The target is a MarR family transcriptional regulator from Actinomycetota.

Target sequence: MRRRLRQSQAEGELTLPETAALSRLHRAGPTTSAALARLEQITPQSMGATLGSLEARGLVARGADPDDGRRVILSLTAAGGEVLRSRRNAKAEQLAQALAAEFTREELAQLLAAAPLIERVAERL

Starting nanobody, numbered sequentially along the chain: DVQLQESGGGLVQAGGSLRLSCAASGSISSFDEVGWWRQAPGKEREFVARIDRSGSTLLADSVKGRFTISIDSAENTLALQMNRLKPEDTAVYYCFASKKQFYWGQGTQVTVSS

Backbone model:
């Protein structure tokens, strides 16, 4: 079955491409639209649409590069940073509820003990 | 209208240190991000470091461990402490601030001789 590719307005949440772009800006700092498209391995046109949606919502700021007016520089706004923080907290809460429902206390202790090791593996990826 | 003015640039030998400052006409803490970009001859401007409204800092990989960014709220200045400078750090350094739009300083030259 063909899936709709448009962002769902009914959810009121960020799409995956929007979240990826915000996260990249948070981790790598302000950068150009072209560099962001390359880093996320999507077309400039797709990145432009994603950034346009984020800008319309006040989550990113944009400006022209003073040395080349065709280059667009993007940065997070305070609101964009807050959305990322809130999303991370909500996912952490969902995970905590799922863990409490699915695992014994001993299993949870094993998962918590493994977290630093998993982080070290993630740093290699 | 926001005006940014850099100072502290100059000539330094490799391995040396410099401290750049940026004075703003408005409150630096009111921006979403403030920081530094640089431009070497013949290259595009590149990101160096920023500090956001929460006080969280981020530095480019090429300067991590050598540069430190900070705000002095009492003096309303942004600073970049640059240690263990390399010839590759030679560039014009621009202060920047962002909120609804971007604001740039005039730039200060940093030259690192080998």

All structures and outcomes described here are predictions from a structural model and have not been verified by measurement.

The first candidate changes the binder's Leu58 to Phe in CDR2 and Phe96 to Met in CDR3. Leu58 lies against target Arg27 and Ala28, and Phe96 against target Pro30. Of the two designs, the parent is predicted to be by far the better binder. The candidate has no reliable binding mode, and neither replacement can be blamed separately.

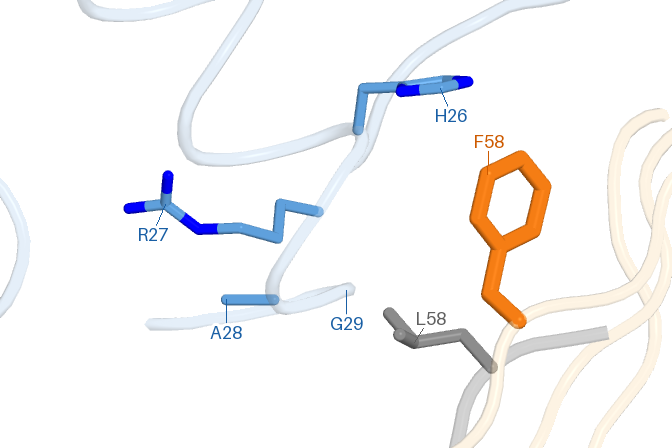
Leu58 to Phe near target Arg27 and Ala28, with the old side chain gray, the new one orange and target residues blue. Each close-up shows one of several predicted models, with close polar atoms joined by dashes; the text follows the consensus of the predictions, so the two can differ.

The next candidate changes Ser54 to Trp in CDR2 and Ser98 to Gln in CDR3. Ser54 has no steady contact, while Ser98 hydrogen-bonds to target Ser75. Predicted affinity improves. Trp54 covers target Ala78, Gly81, Glu82 and Arg85. Gln98 keeps the Ser75 bond, meets target Ala61 and hydrogen-bonds to the target's Leu76 backbone. The binder's Glu33 also gains a bond to Ser75. Burial of the helix surface and the longer reach of glutamine may both contribute, and both replacements enter the parent.

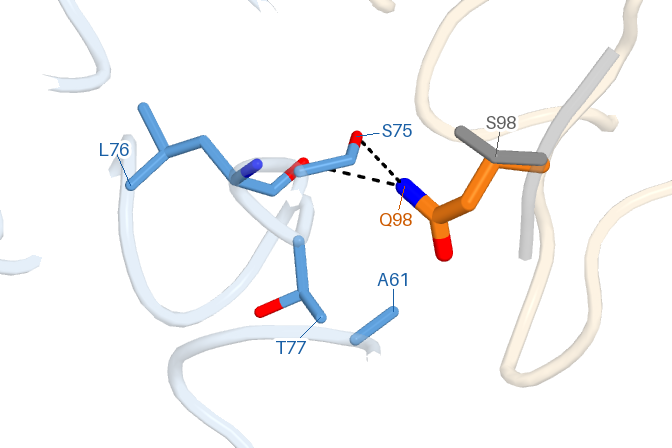
Ser98 to Gln beside target Ala61, Ser75 and Leu76.

Trp54 to Phe is then paired with Phe102 to Tyr in CDR3. Trp54 covers the target helix, and Phe102 rests on target strand residues Ala61, Arg62, Gly63, Ile73 and Ser75. This candidate is expected to bind much less strongly than the parent. The model cannot place it with confidence; either the smaller ring or the added hydroxyl could be responsible.

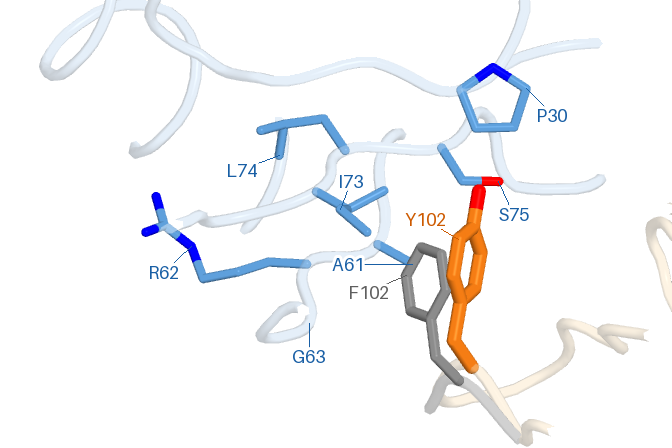
Phe102 to Tyr, overlaid on the parent's pose, near target Ala61, Gly63 and Ile73.

Another candidate combines Asp32 to Arg in CDR1 with Phe96 to Asn. Asp32 touches target Thr77 and Ala78, hydrogen-bonding to the latter's backbone, and Phe96 contacts target Pro30. The modelled complex is far looser than the parent's, with no dependable orientation. Arginine cannot accept a hydrogen bond as aspartate does, and asparagine offers proline little nonpolar surface, so either may contribute.

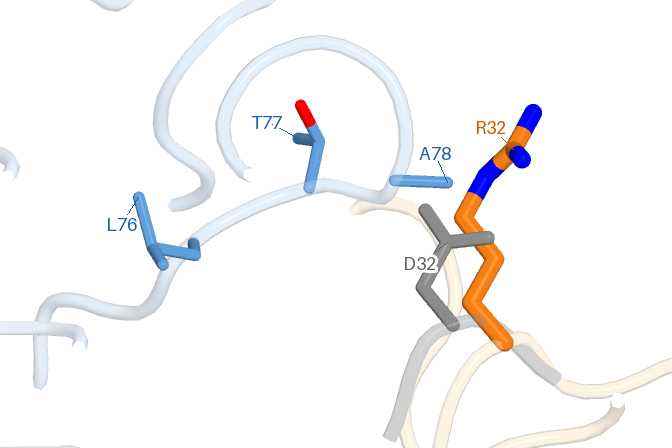
Asp32 to Arg near target Thr77 and Ala78.

Glu33 to Leu alters only the CDR1 residue that hydrogen-bonds to target Ser75. The predicted effect on affinity is strongly detrimental, and no clear binding mode remains. A leucine side chain cannot form hydrogen bonds, which suggests that the polar link to Ser75 matters.

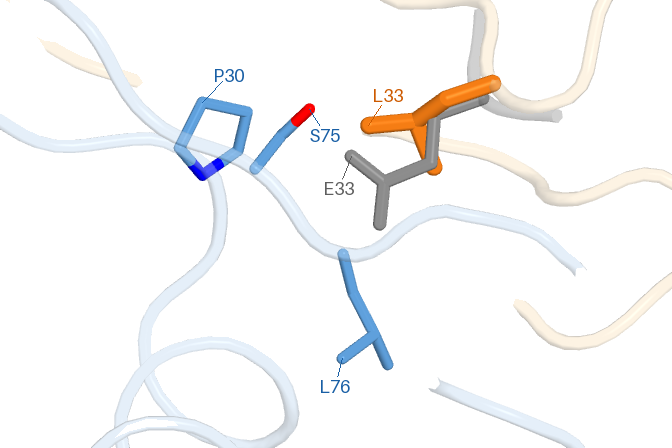
Glu33 to Leu near target Pro30 and Ser75.

Phe102 to Tyr is next tested alone, at the ring lying across the target strands around Gly63 and Ile73. The parent is the better predicted binder by a wide margin. The hydroxyl alone leaves the placement uncertain, perhaps because this site has no room or partner for it.

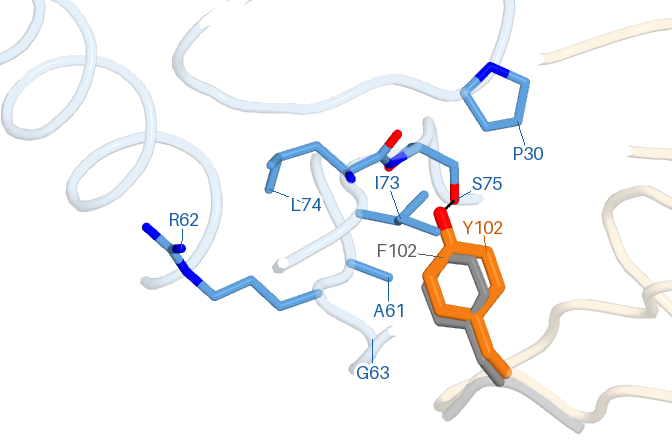
Phe102 to Tyr near target Ala61, Gly63, Ile73 and Ser75.

Trp54 to Phe is combined with Gln98 to Thr. Trp54 spans target Ala78 to Arg85, and Gln98 bonds to target Ser75 and Leu76. Computed affinity is severely compromised. Phe54 retains only Arg85, Thr98 scarcely reaches the target, and the binder's Phe102 loses target Ala61. Both new side chains appear too small to maintain the parent's contacts in this candidate.

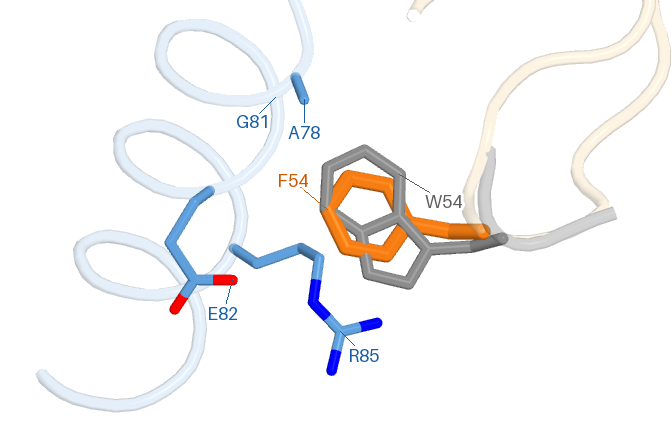
Trp54 to Phe beside target Ala78, Gly81, Glu82 and Arg85.

Glu33 to Lys and Phe102 to Leu alter the binder's partner for target Ser75 and its ring on the target strands. The candidate is predicted to bind much more weakly than the parent and has no settled position. Charge reversal and loss of the flat aromatic face are both plausible causes.

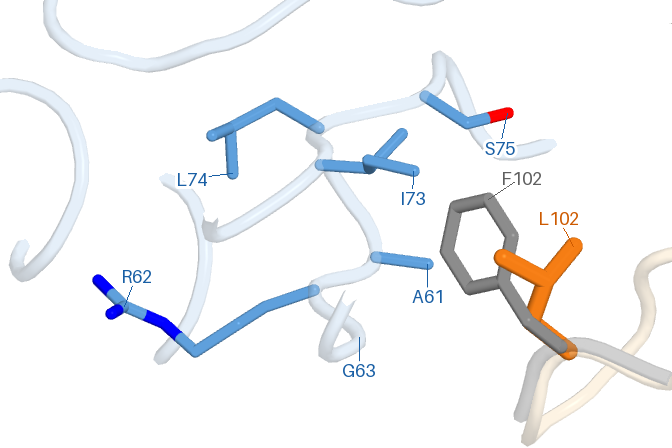
Phe102 to Leu, overlaid on the parent's pose, near target Gly63 and Ile73.

Arg50 to Lys in CDR2 is also paired with Phe102 to Leu. Arg50 only grazes target His26 and Pro30, whereas Phe102 contacts the strands broadly. The complex is expected to be far looser than the parent's, and its geometry is unresolved. Since Arg50 touches so little, losing the ring is the likelier cause, though this is not isolated.

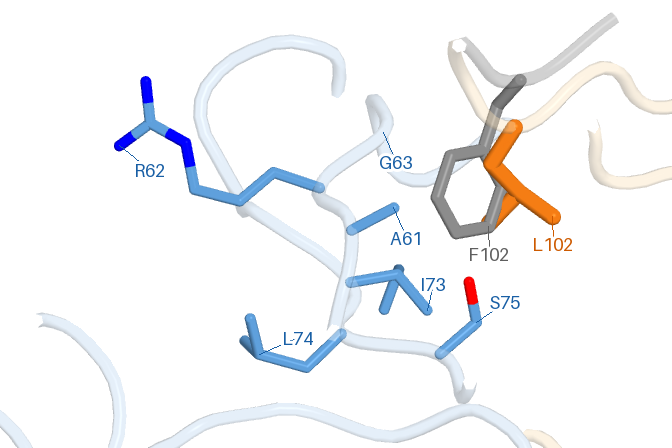
Phe102 to Leu near target Ala61, Gly63 and Ile73.

Arg53 to Phe, at a CDR2 position touching target Ala78, accompanies Phe102 to Leu on the target strands. The modelled effect on affinity is very unfavorable. Phe53 extends to target Gly81 and Glu82, while Leu102 keeps Ala61, Arg62 and Ile73 but loses Gly63 and Ser75. The extra helix contact apparently does not offset poorer coverage of the strands.

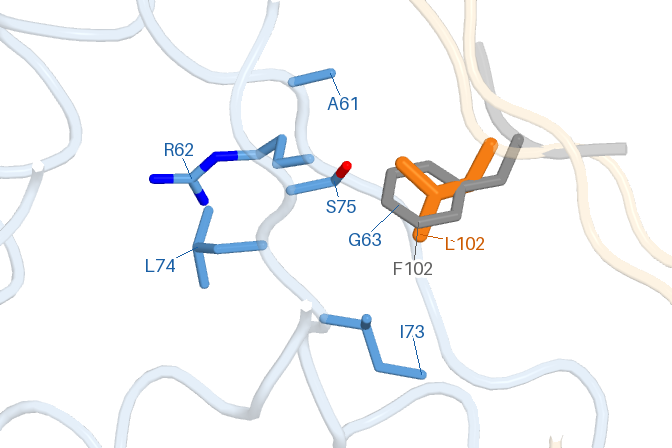
Phe102 to Leu beside target Ala61, Arg62 and Ile73.

Trp54 to Phe and Leu58 to Arg change the residues on the target helix and on target Arg27 and Ala28, respectively. Of the two designs, the parent is predicted to bind better. Phe54 keeps the helix contacts here, and the binder's Arg50 settles against target Pro30. Arg58 touches Arg27, bonds to its backbone and forms a salt bridge with target Glu123, but loses Ala28 and approaches target Arg124. Repulsion from Arg124 or the smaller ring at 54 may outweigh the gains.

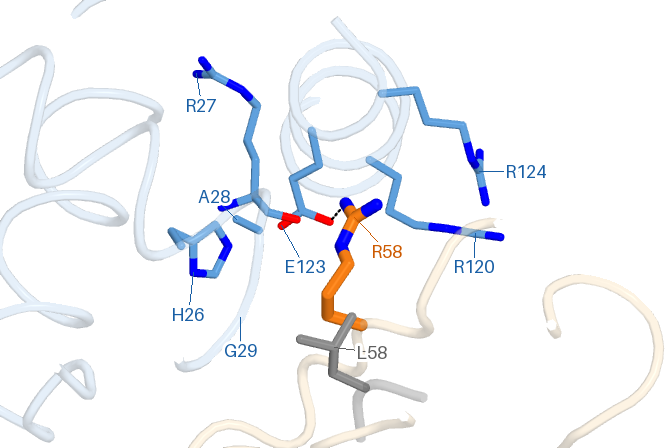
Leu58 to Arg near target Arg27, Glu123 and Arg124.

Lys100 to Gly removes a CDR3 side chain that only brushes target Ala61 and Arg62. Predicted affinity improves, and this candidate becomes the parent. Gly100 makes equally little contact, but the binder's Arg45 gains a salt bridge with target Asp65 and Phe102 reaches target Leu74, while Leu58 loses target Arg27. Glycine may let the loop settle better, or the benefit may come from removing a positive charge near Arg62.

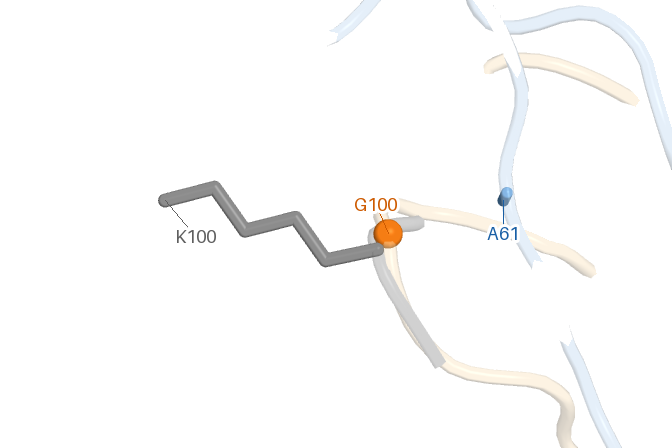
Lys100 to Gly near target Ala61.

Arg50 to Trp, at the position skimming target His26 and Pro30, is combined with Trp54 to Phe on the target helix. The candidate is expected to bind far less strongly than the parent. Trp50 contacts Pro30 and Leu58 regains target Arg27, but Phe54 loses target Ala78. The binder also loses Phe96's contact with Pro30, Gln98's bond to Ser75 and Arg45's bridge to Asp65. The bulky Trp50 may displace its neighbors.

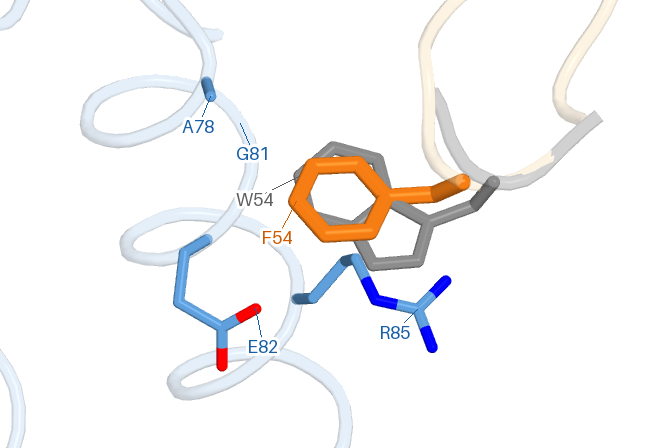
Trp54 to Phe beside target Gly81, Glu82 and Arg85.

Ser56 to Glu in CDR2 is paired with Phe96 to Trp. Ser56 has no stable contact, and Phe96 touches target Pro30. The modelled complex is tighter than the parent's. Glu56 forms a salt bridge with target Arg85, and Trp96 reaches both Pro30 and Ser75 of the target. The binder's Arg45 now also packs against target Asp65, while Phe102 loses target Leu74. Charge pairing and the broader ring may both help, and both are carried forward.

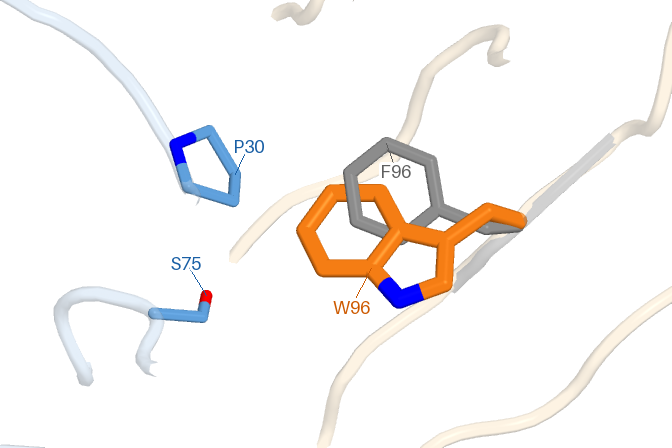
Phe96 to Trp beside target Pro30 and Ser75.

Glu33 to Asp shortens the side chain bonded to target Ser75, while Phe102 to Leu changes the contact with the target strands. The expected effect on affinity is strongly detrimental, and no credible arrangement emerges. Aspartate may fall short of Ser75, but the lost ring could equally explain the result.

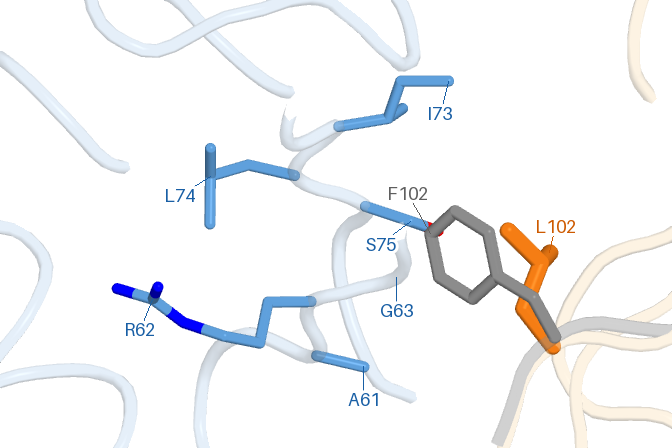
Phe102 to Leu, overlaid on the parent's pose, near target Ile73 and Ser75.

Leu58 to Tyr and Gln98 to Glu alter the contact with target Arg27 and Ala28 and the bonds to target Ser75 and Leu76. The parent is predicted to be much the better binder, and the candidate cannot be placed reliably. Glutamate lacks glutamine's hydrogen-bond donor, and tyrosine may fit the leucine site poorly.

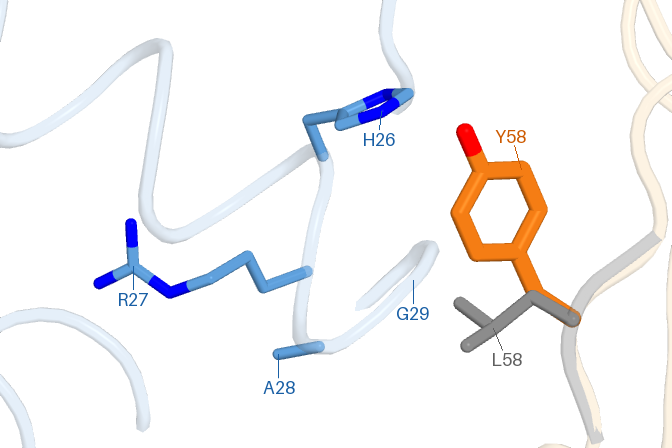
Leu58 to Tyr, overlaid on the parent's pose, near target Arg27 and Ala28.

Gln98 to Tyr and Phe102 to Ile change CDR3 residues that both touch target Ala61 and Ser75. Predicted affinity falls sharply, leaving no defined binding mode. Tyrosine probably cannot reproduce the amide's bonds, and branched isoleucine may cover the strands poorly.

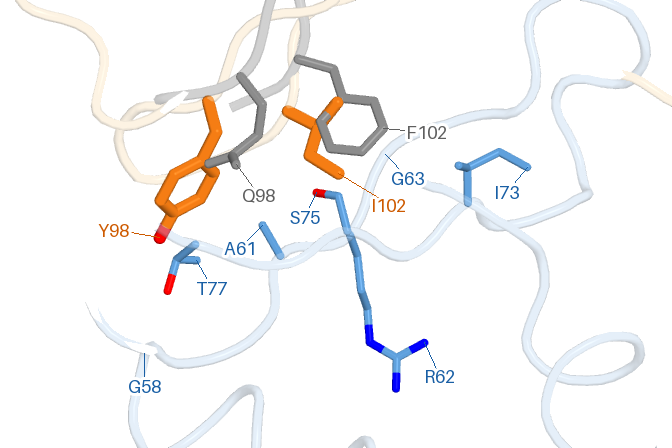
Phe102 to Ile and Gln98 to Tyr near target Ala61, Ile73 and Ser75.

Leu58 to Asn, beside target Arg27 and Ala28, is combined with Phe102 to Ile on the target strands. This candidate is computed to bind far more weakly than the parent, and its position is uncertain. Both replacements reduce nonpolar surface, but their effects cannot be separated.

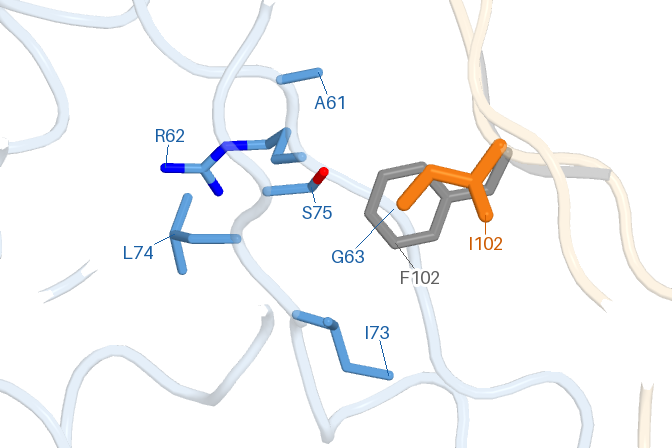
Phe102 to Ile, overlaid on the parent's pose, near target Gly63 and Ile73.

The best design carries Ser54 to Trp, Ser56 to Glu, Phe96 to Trp, Ser98 to Gln and Lys100 to Gly. It is predicted to bind far better than the starting nanobody, through a confidently modelled interface.

Final sequence: DVQLQESGGGLVQAGGSLRLSCAASGSISSFDEVGWWRQAPGKEREFVARIDRWGETLLADSVKGRFTISIDSAENTLALQMNRLKPEDTAVYYCWAQKGQFYWGQGTQVTVSS

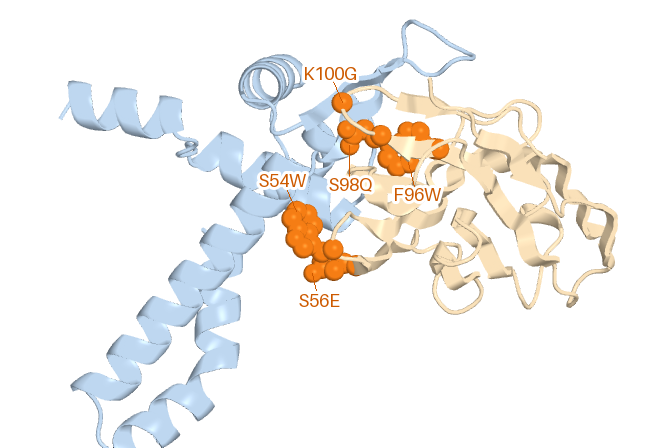
The final complex, with the target pale blue, the binder pale orange and side chains that differ from the start as orange spheres.

The predictions favor a binder that covers the target's strands with Phe102 and meets target Ser75 with the long polar side chains of Glu33 and Gln98. They also favor broad rings at 54 on the target helix and at 96 on target Pro30, an acid at 56 facing target Arg85, and glycine at 100. Asp32 on target Ala78 and Leu58 on target Arg27 and Ala28 are retained. So are the untested framework contacts: Trp37 and Phe47 near target Pro30, and Gln39, Glu44, Arg45 and Trp104 along the target's Asp65 to Arg71 loop.

The replacements most clearly disfavored are Phe102 to Tyr and Glu33 to Leu, each with a large predicted loss on its own. Aliphatic residues at 102, phenylalanine at 54, and the alternatives tried to Leu58 and Gln98 also consistently accompany weaker predicted binding, though only in combination with other replacements.